The target is the UPF0125 protein IPMB12_04405 from Orbaceae, or possibly one domain of it.

Target sequence: MINIEVIYALPEQSYAQTLQVNEGCTIQDAITQSGILQQVHLELPPYAVGIWGRRAQLEDLVKDGDRIEIYRELLDDPKEIRRRRGVMKRK

Starting nanobody (VHH), numbered sequentially along the chain: QVQLQESGGGLVQAGGSLRLSCAASGSISSFTALGWYRQAPGKQRELVAVIARGGTNYADSVKGRFTISRDNAKNTVYLQMDSLRPEDTAVYYCNALKLGYSAKNYWGQGTQVTVSS

Predicted starting complex, target first:
């Protein structure tokens, strides 16, 4: 068993769960076992995940002591997508 | 489309036990996780227990008192609740999750558990 933390960062609030998982656990498995997504009661479109601030993939394995981060999909907001691409003119 | 139906709720004295059941209309082995969540009056819905392929997770407030289990042959998820307290009074919801690049939650209608002192 290894110890991990799962964090779901929202604009005004973050959710966190600390849990033990088996060796060979993927990021997807860790998020699933944490129960954290159901706490926010949202059906979410695709989201980004990371470990210790580095972008990661759902299939990546977790290690003892990892902090797994779920990034809210502010990027799916049409206004945010246009801003990030730099296509918006100056105000 | 999967339907979830809870049963086993009711009124029980503090210190007592209840077992909740959640029957699924389809195979539960196809879900990434199964769980129980609860909502007390004036509070947000909170985690009680989750069972996934890698193991279980419990809220700190129920560890050692509640046990989640599953019977894939019966497509049923259980929550054994022992040493019940008035603070456990809530509507209990069964949940099934499919997680990929998006999350799909399936919820039951809930069953009331009332623990009297």
């Amino acid at each position: 068993m290894i110890n991990i933390e799962v964090i779901y960062a929202l604009p005004e609030q973050s959710y966190a769960q600390t849990l033990q998982v088996n060796e060979g656990c993927t990021i997807q498995d860790a998020i699933t076992q944490s129960g954290i997504l159901q706490q926010v009661h949202l059906e979410l479109p695709p989201y980004a995940v990371g470990i210790w601030g580095r972008r990661a993939q759902l299939e990546d394995l977790v290690k003892d002591g990892d902090r797994i981060e779920i990034y809210r999909e502010l990027l799916d907001d049409p206004k945010e997508i246009r801003r990030r691409r730099g296509v918006m003119k100056r105000k | 489309q999967v339907q979830l139906q809870e049963s086993g709720g009711g009124l029980v004295q503090a210190g007592g036990s209840l077992r909740l059941s959640c029957a699924a209309s389809g195979s539960i082995s196809s879900f990434t996780a199964l769980g129980w969540y609860r909502q007390a009056p004036g509070k947000q819905r909170e985690l009680v227990a989750v069972i996934a392929r890698g193991g279980t997770n419990y809220a700190d407030s129920v560890k050692g008192r509640f046990t989640i289990s599953r019977d894939n042959a019966k497509n049923t998820v259980y929550l054994q609740m022992d040493s019940l307290r008035p603070e456990d009074t809530a509507v209990y919801y069964c949940n099934a999750l499919k997680l990929g690049y998006s999350a799909k939650n399936y919820w039951g209608q809930g069953t009331q558990v009332t623990v009297s002192s």

All structures and binding changes described here come from computer prediction, and none from laboratory measurement.

Upon mutation of the binder's tyrosine 101 to arginine, the complex is predicted to form about as readily as with the starting nanobody. Tyr101, in CDR3, has no consistent contact with the target, and Arg101 only grazes the target's Pro46 and Tyr47. Neither side chain seems to contribute much, and the starting nanobody remains the working design.

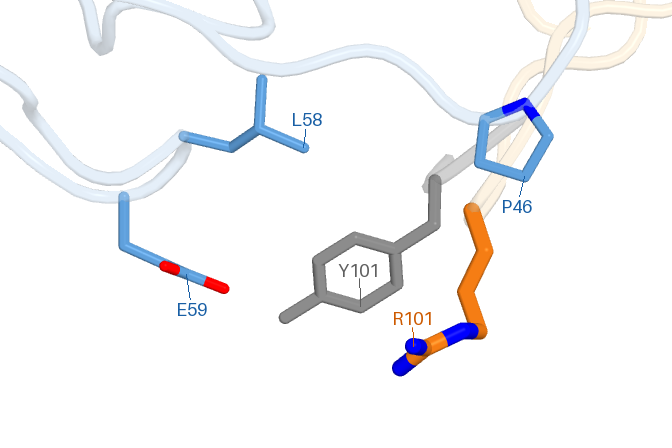
Tyrosine 101 to arginine near target Pro46, Leu58 and Glu59, with the old side chain in gray, the new one in orange and target residues in blue. Each close-up shows one of several predicted models, with close polar atoms joined by dashes; the description keeps to bonds found in a majority of the models.

The design with glycine 55 to tyrosine, in CDR2, is predicted to be a worse binder than the working design. Gly55 sits lightly against the target's Gln33, whereas Tyr55 lies against target Asp29 and hydrogen bonds to target Thr32. Other contacts rearrange too. Binder Leu97 gains target Leu37, for example, but binder Val50 leaves Gln33, and framework Tyr37 loses its hydrogen bond to the backbone of target Gly35. The ring probably fits only by shifting the nanobody, and the mutation is dropped.

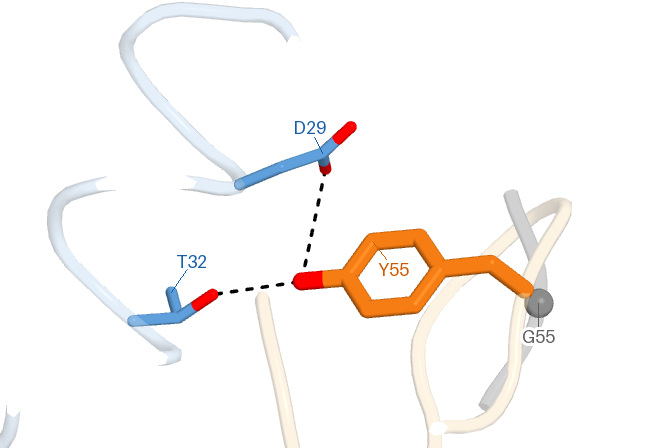
Glycine 55 to tyrosine beside target Asp29 and Thr32, with the old binder laid onto the new pose.

Changing serine 102 to tyrosine in CDR3 should make little difference to binding. Ser102 has no lasting target contact, while Tyr102 rests against Leu44, Pro45 and Pro46 in a target loop. Aromatic rings often pair well with prolines, so the contacts do not explain the lack of benefit. Ser102 stays.

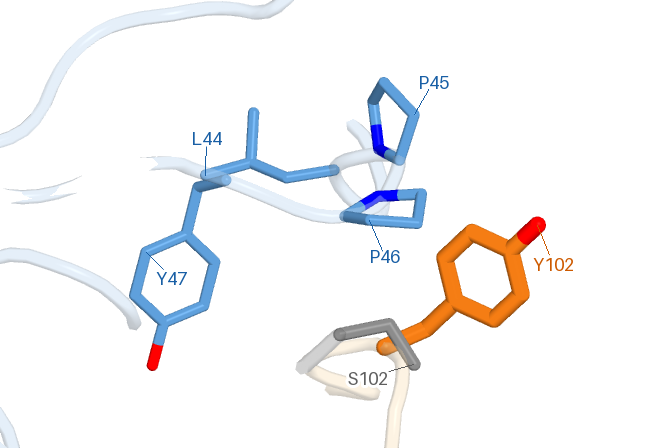
Serine 102 to tyrosine with target Leu44, Pro45, Pro46 and Tyr47.

The predicted effect of alanine 103 to leucine on binding is positive. Ala103, also in CDR3, only brushes the target's Glu43 and Leu44. The longer Leu103 reaches Leu37 on a target helix, and binder Leu97 now settles against that residue as well. Burying this cluster of leucines away from water is the likely source of the gain. This becomes the working design.

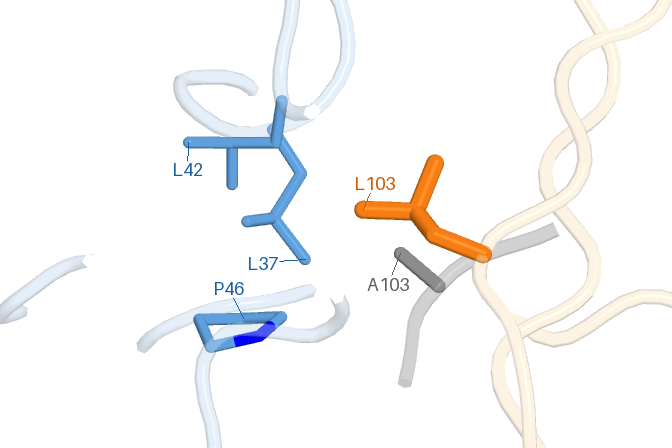
Alanine 103 to leucine with target Leu37, Leu42 and Pro46.

After leucine 97 to isoleucine and tyrosine 101 to valine, both in CDR3, predicted binding is on par with that of the working design. Leu97 spans the target's Leu37 and Gln38, but Ile97 keeps only Gln38. Val101, like the tyrosine, just skims target Pro45. Elsewhere, binder Leu103 gains contact with target Glu43 and binder Asn105 loses Gln38. Gains and losses may offset each other, and neither mutation is kept.

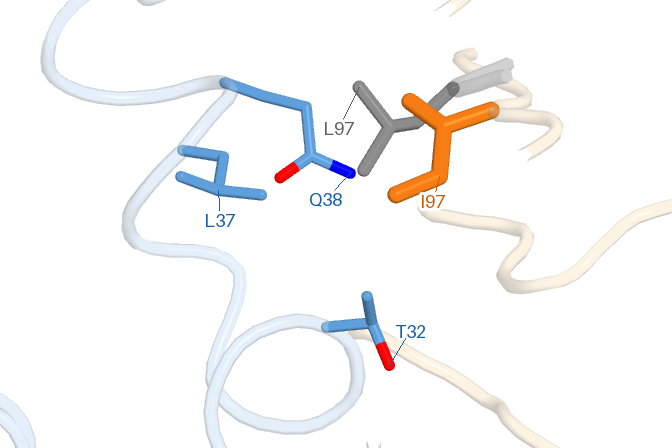
Leucine 97 to isoleucine with target Thr32, Leu37 and Gln38.

With leucine 97 to valine and tyrosine 101 to threonine, the complex is expected to form less readily. The shorter Val97 holds target Gln38 but no longer reaches Leu37, and Thr101 stays at the fringe of target Pro45. The binder's Tyr37, Leu47 and Asn105 lose contact with the target's Gln39, Gln17 and Gln38, respectively. New hydrogen bonds from binder Asn57 and Asn95 apparently fail to compensate. Position 97 is the likelier cause, though the pair cannot be separated, and both mutations are dropped.

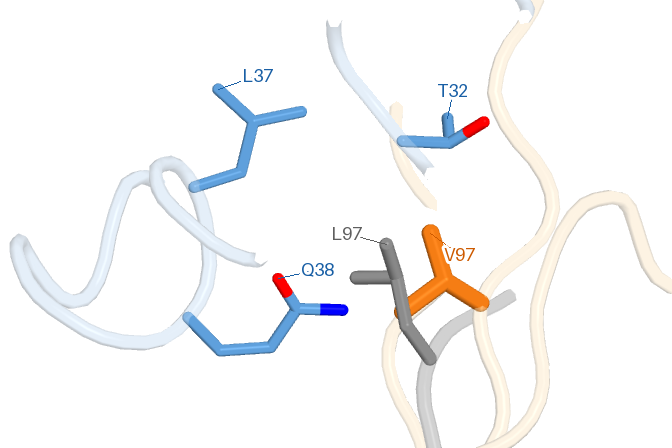
Leucine 97 to valine with target Thr32, Leu37 and Gln38.

The design combining glycine 55 to tyrosine, tyrosine 101 to threonine and asparagine 105 to leucine is predicted to be a far worse binder. It cannot be placed reliably on the target, so there are no new contacts to read. Tyr55 is already unfavorable alone, and Leu105 removes a polar CDR3 side chain that lies against target Gln38. Either could contribute, but no single mutation can be blamed. The working design is unchanged.

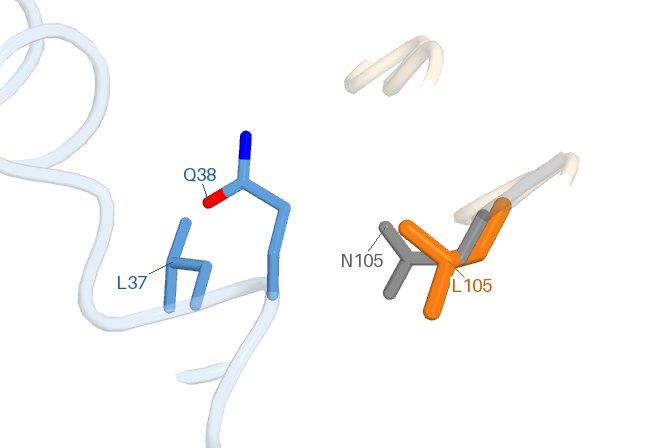
Asparagine 105 to leucine near target Leu37 and Gln38, with the variant laid onto the earlier design's pose.

Introducing glycine 54 to arginine and tyrosine 101 to histidine should leave binding about the same. Arg54, in CDR2, retains the glycine's backbone hydrogen bond to target Asn22. It also hydrogen bonds to the backbone of target Gly24, lies along Cys25 and Asp29, and forms a salt bridge with Asp29. His101 loses the faint contact with target Pro45. The salt bridge may repay little more than the cost of stripping water from the charges and immobilizing a long side chain. Neither mutation is carried forward.

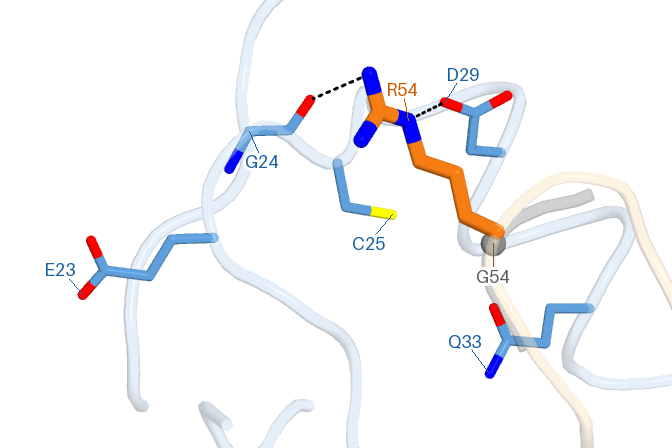
Glycine 54 to arginine with target Glu23, Gly24, Cys25, Asp29 and Gln33.

The computed effect of leucine 97 to threonine together with glycine 100 to isoleucine is negative. Thr97 trades the leucine's close fit against target Leu37 and Gln38 for a hydrogen bond to Gln38. Position 100, in CDR3, stays clear of the target with either residue. Binder Ser102 gains target Pro45, but binder Asn95 and Asn105 both slip off Gln38. A hydrogen bond seems a poor substitute for nonpolar contact here, although losing the flexible glycine could also matter. Both mutations are discarded.

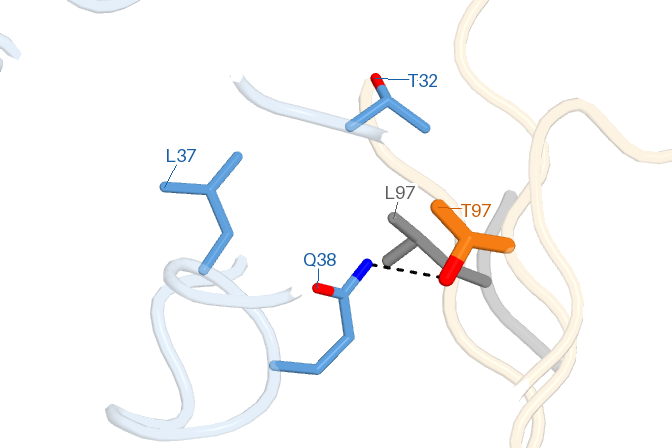
Leucine 97 to threonine with target Thr32, Leu37 and Gln38.

After alanine 33 to valine in CDR1, modelled binding is worse than that of the working design. Both side chains only lightly touch the target's Thr32 and Gln38, but the neighboring contacts suffer. The binder's own Thr32 comes away from target Thr32, and binder Leu97 and Leu103 both lose target Leu37. The branched valine probably crowds the surrounding residues out of position, so Ala33 stays.

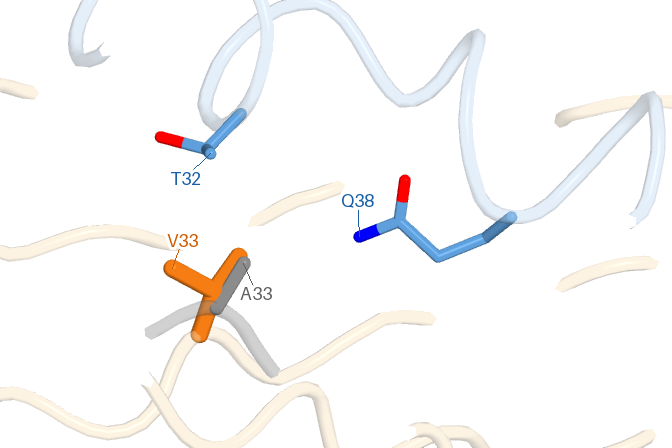
Alanine 33 to valine with target Thr32 and Gln38.

Upon mutation of threonine 56 to isoleucine, asparagine 57 to isoleucine and glycine 100 to glutamine, the complex is predicted to form far less readily. No dependable binding arrangement emerges. In the working design, CDR2's Thr56 hydrogen bonds through its backbone to target Gln33. Its neighbor Asn57 hydrogen bonds to target Gln17 and the Ser34 backbone while resting against Leu19 and Gln33. Isoleucine cannot make side-chain hydrogen bonds, so losing Asn57 is a plausible cause, though it is not tested alone. None of these mutations is kept.

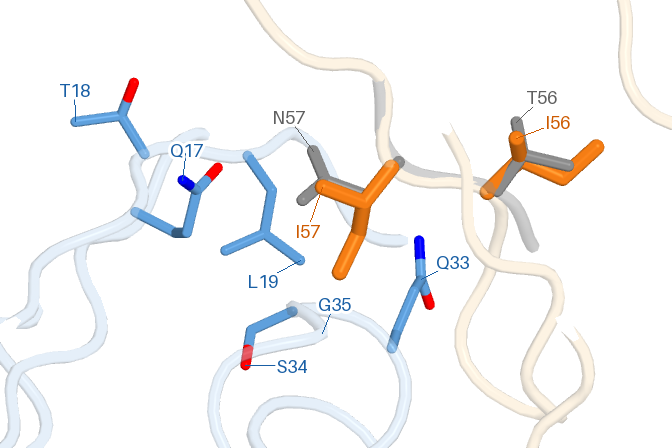
Asparagine 57 to isoleucine and threonine 56 to isoleucine near target Gln17, Thr18, Leu19, Gln33, Ser34 and Gly35, with the variant laid onto the earlier design's pose.

The design with only leucine 97 to isoleucine is predicted to be a worse binder than the working design. Ile97 again keeps target Gln38 and loses Leu37. Binder Asn95 gains a hydrogen bond to Gln38, but binder Tyr37, Leu47 and Asn105 lose the same contacts as with Val97. Isoleucine is as large as leucine but branches nearer the backbone, so shape appears to matter. The earlier neutral pairing with Val101 hints that the valine offsets this cost. Leu97 stays.

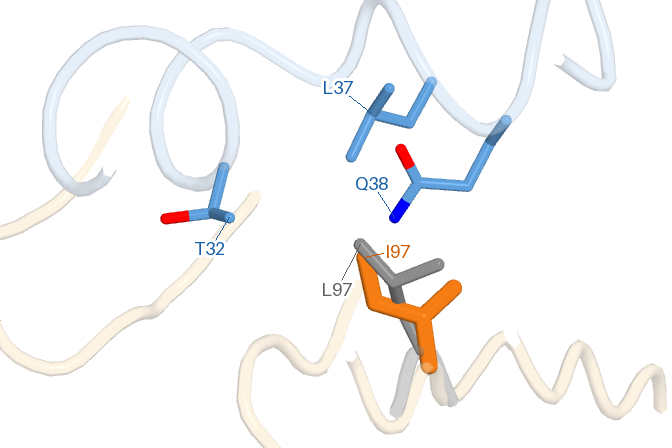
Leucine 97 to isoleucine as a single mutation, with target Thr32, Leu37 and Gln38.

Adding glycine 54 to serine and tyrosine 101 to valine should make binding tighter. Ser54 gives up the glycine's backbone hydrogen bond to target Asn22 and engages the target helix, nestling against Asp29 and hydrogen bonding to its backbone and to Gln33. Val101 still only skims target Pro45. A short hydroxyl side chain suits this polar spot, but the valine may share the credit. Both mutations enter the working design.

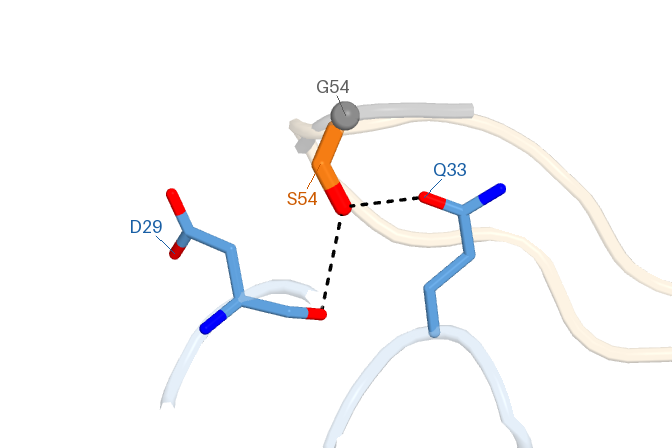
Glycine 54 to serine with target Asp29 and Gln33.

The combined effect of threonine 32 to serine, serine 54 to glycine and valine 101 to serine is predicted to be neutral. In CDR1, Ser32 makes lighter contact with target Thr32 than the threonine does. Gly54 exchanges the serine's helix contacts for the earlier bond to target Asn22, Ser101 loses touch with the target, and binder Ala52 gains target Gln33. Undoing the last gain without a clear penalty suggests that Ser54 and Val101 are dispensable, or that Ser32 compensates. The working design stays as it is.

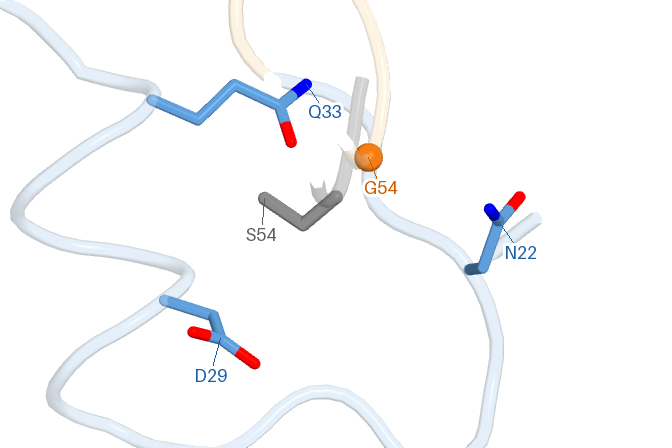
Serine 54 to glycine with target Asn22, Asp29 and Gln33.

After phenylalanine 31 to leucine, threonine 32 to serine and leucine 99 to phenylalanine, predicted binding is better than that of the working design. Position 31, in CDR1, makes no regular target contact either way, and Ser32 again eases off target Thr32. In CDR3, Leu99 contacts only target Gln28, whereas Phe99 also reaches Leu37, Pro45, Pro46 and Leu58. Binder Ala52 and the Gly55 backbone engage target Gln33, and Leu103 forms a backbone-to-backbone hydrogen bond with target Glu43. The ring filling a largely nonpolar pocket is the most plausible explanation, although no design isolates it. All three mutations are carried forward.

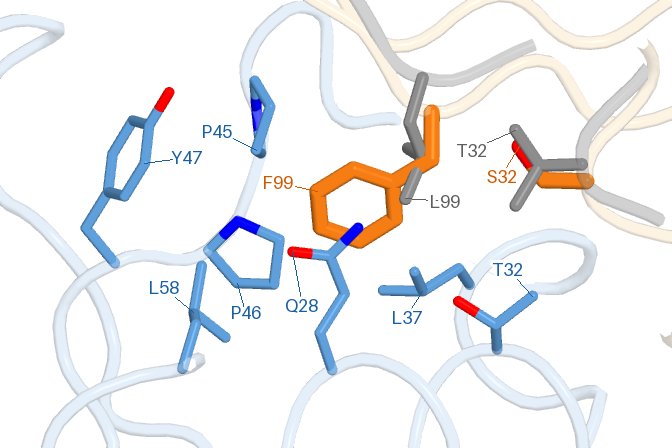
Leucine 99 to phenylalanine and threonine 32 to serine with target Gln28, Thr32, Leu37, Pro45, Pro46, Tyr47 and Leu58.

With serine 54 to threonine and phenylalanine 99 to glutamine, the complex is expected to form far less readily. Thr54 preserves the serine's contacts with target Asp29 and Gln33. Gln99, however, loses the whole pocket and hydrogen bonds to target Thr32 instead. Despite small gains at binder Asn57 and Asn95, Leu97 comes off target Leu37, and Gly55 and Asn57 lose contacts with target Gln33. Emptying the pocket probably accounts for most of the loss, and both mutations are dropped.

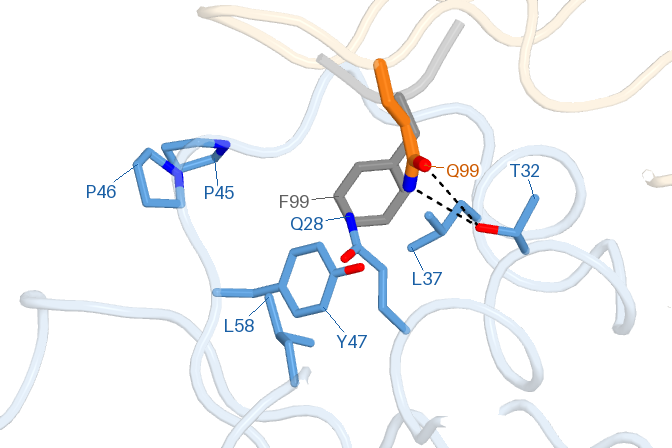
Phenylalanine 99 to glutamine with target Gln28, Thr32, Leu37, Pro45, Pro46, Tyr47 and Leu58.

The best design overall carries Leu31, Ser32, Ser54, Phe99, Val101 and Leu103. It is predicted to bind far better than the starting nanobody, and its interface is modelled with confidence.

Final sequence: QVQLQESGGGLVQAGGSLRLSCAASGSISSLSALGWYRQAPGKQRELVAVIARSGTNYADSVKGRFTISRDNAKNTVYLQMDSLRPEDTAVYYCNALKFGVSLKNYWGQGTQVTVSS

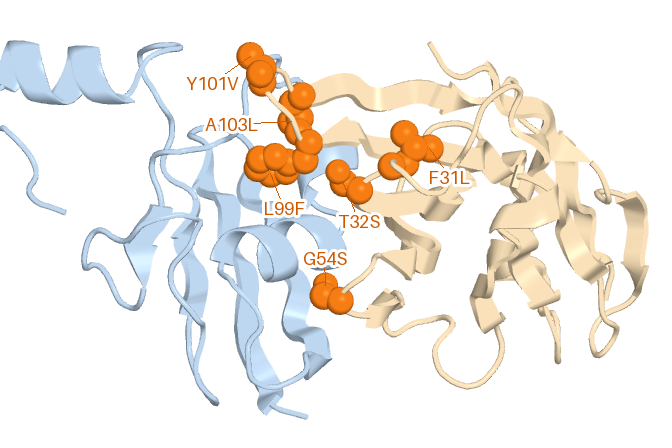
The whole final complex, with the target in pale blue, the binder in pale orange and the side chains that differ from the start as orange spheres.

Against this target, the predictions favor a nonpolar CDR3 cluster around target Leu37. Leucine at binder position 97 bridges Leu37 and Gln38, an aromatic ring at 99 extends to Pro45, Pro46 and Leu58, and leucine at 103 covers Leu37, Leu42 and Leu44. Binder Tyr37, Asn95, Asn105 and Trp107 surround target Gln38. Near target Asp29 and Gln33, the favored CDR2 is compact and polar, with serine or glycine at 54, glycine at 55, and Asn57 hydrogen bonding to target Gln17 and the Ser34 backbone.

The predictions argue against added bulk at binder positions 33 and 55 and against side chains that branch near the backbone at 97. Less certainly, they disfavor a polar residue at 99 and nonpolar replacements for Asn57 or Asn105. Position 101 accepts varied side chains, and neither a ring at 102 nor a salt bridge from 54 brings a clear predicted gain.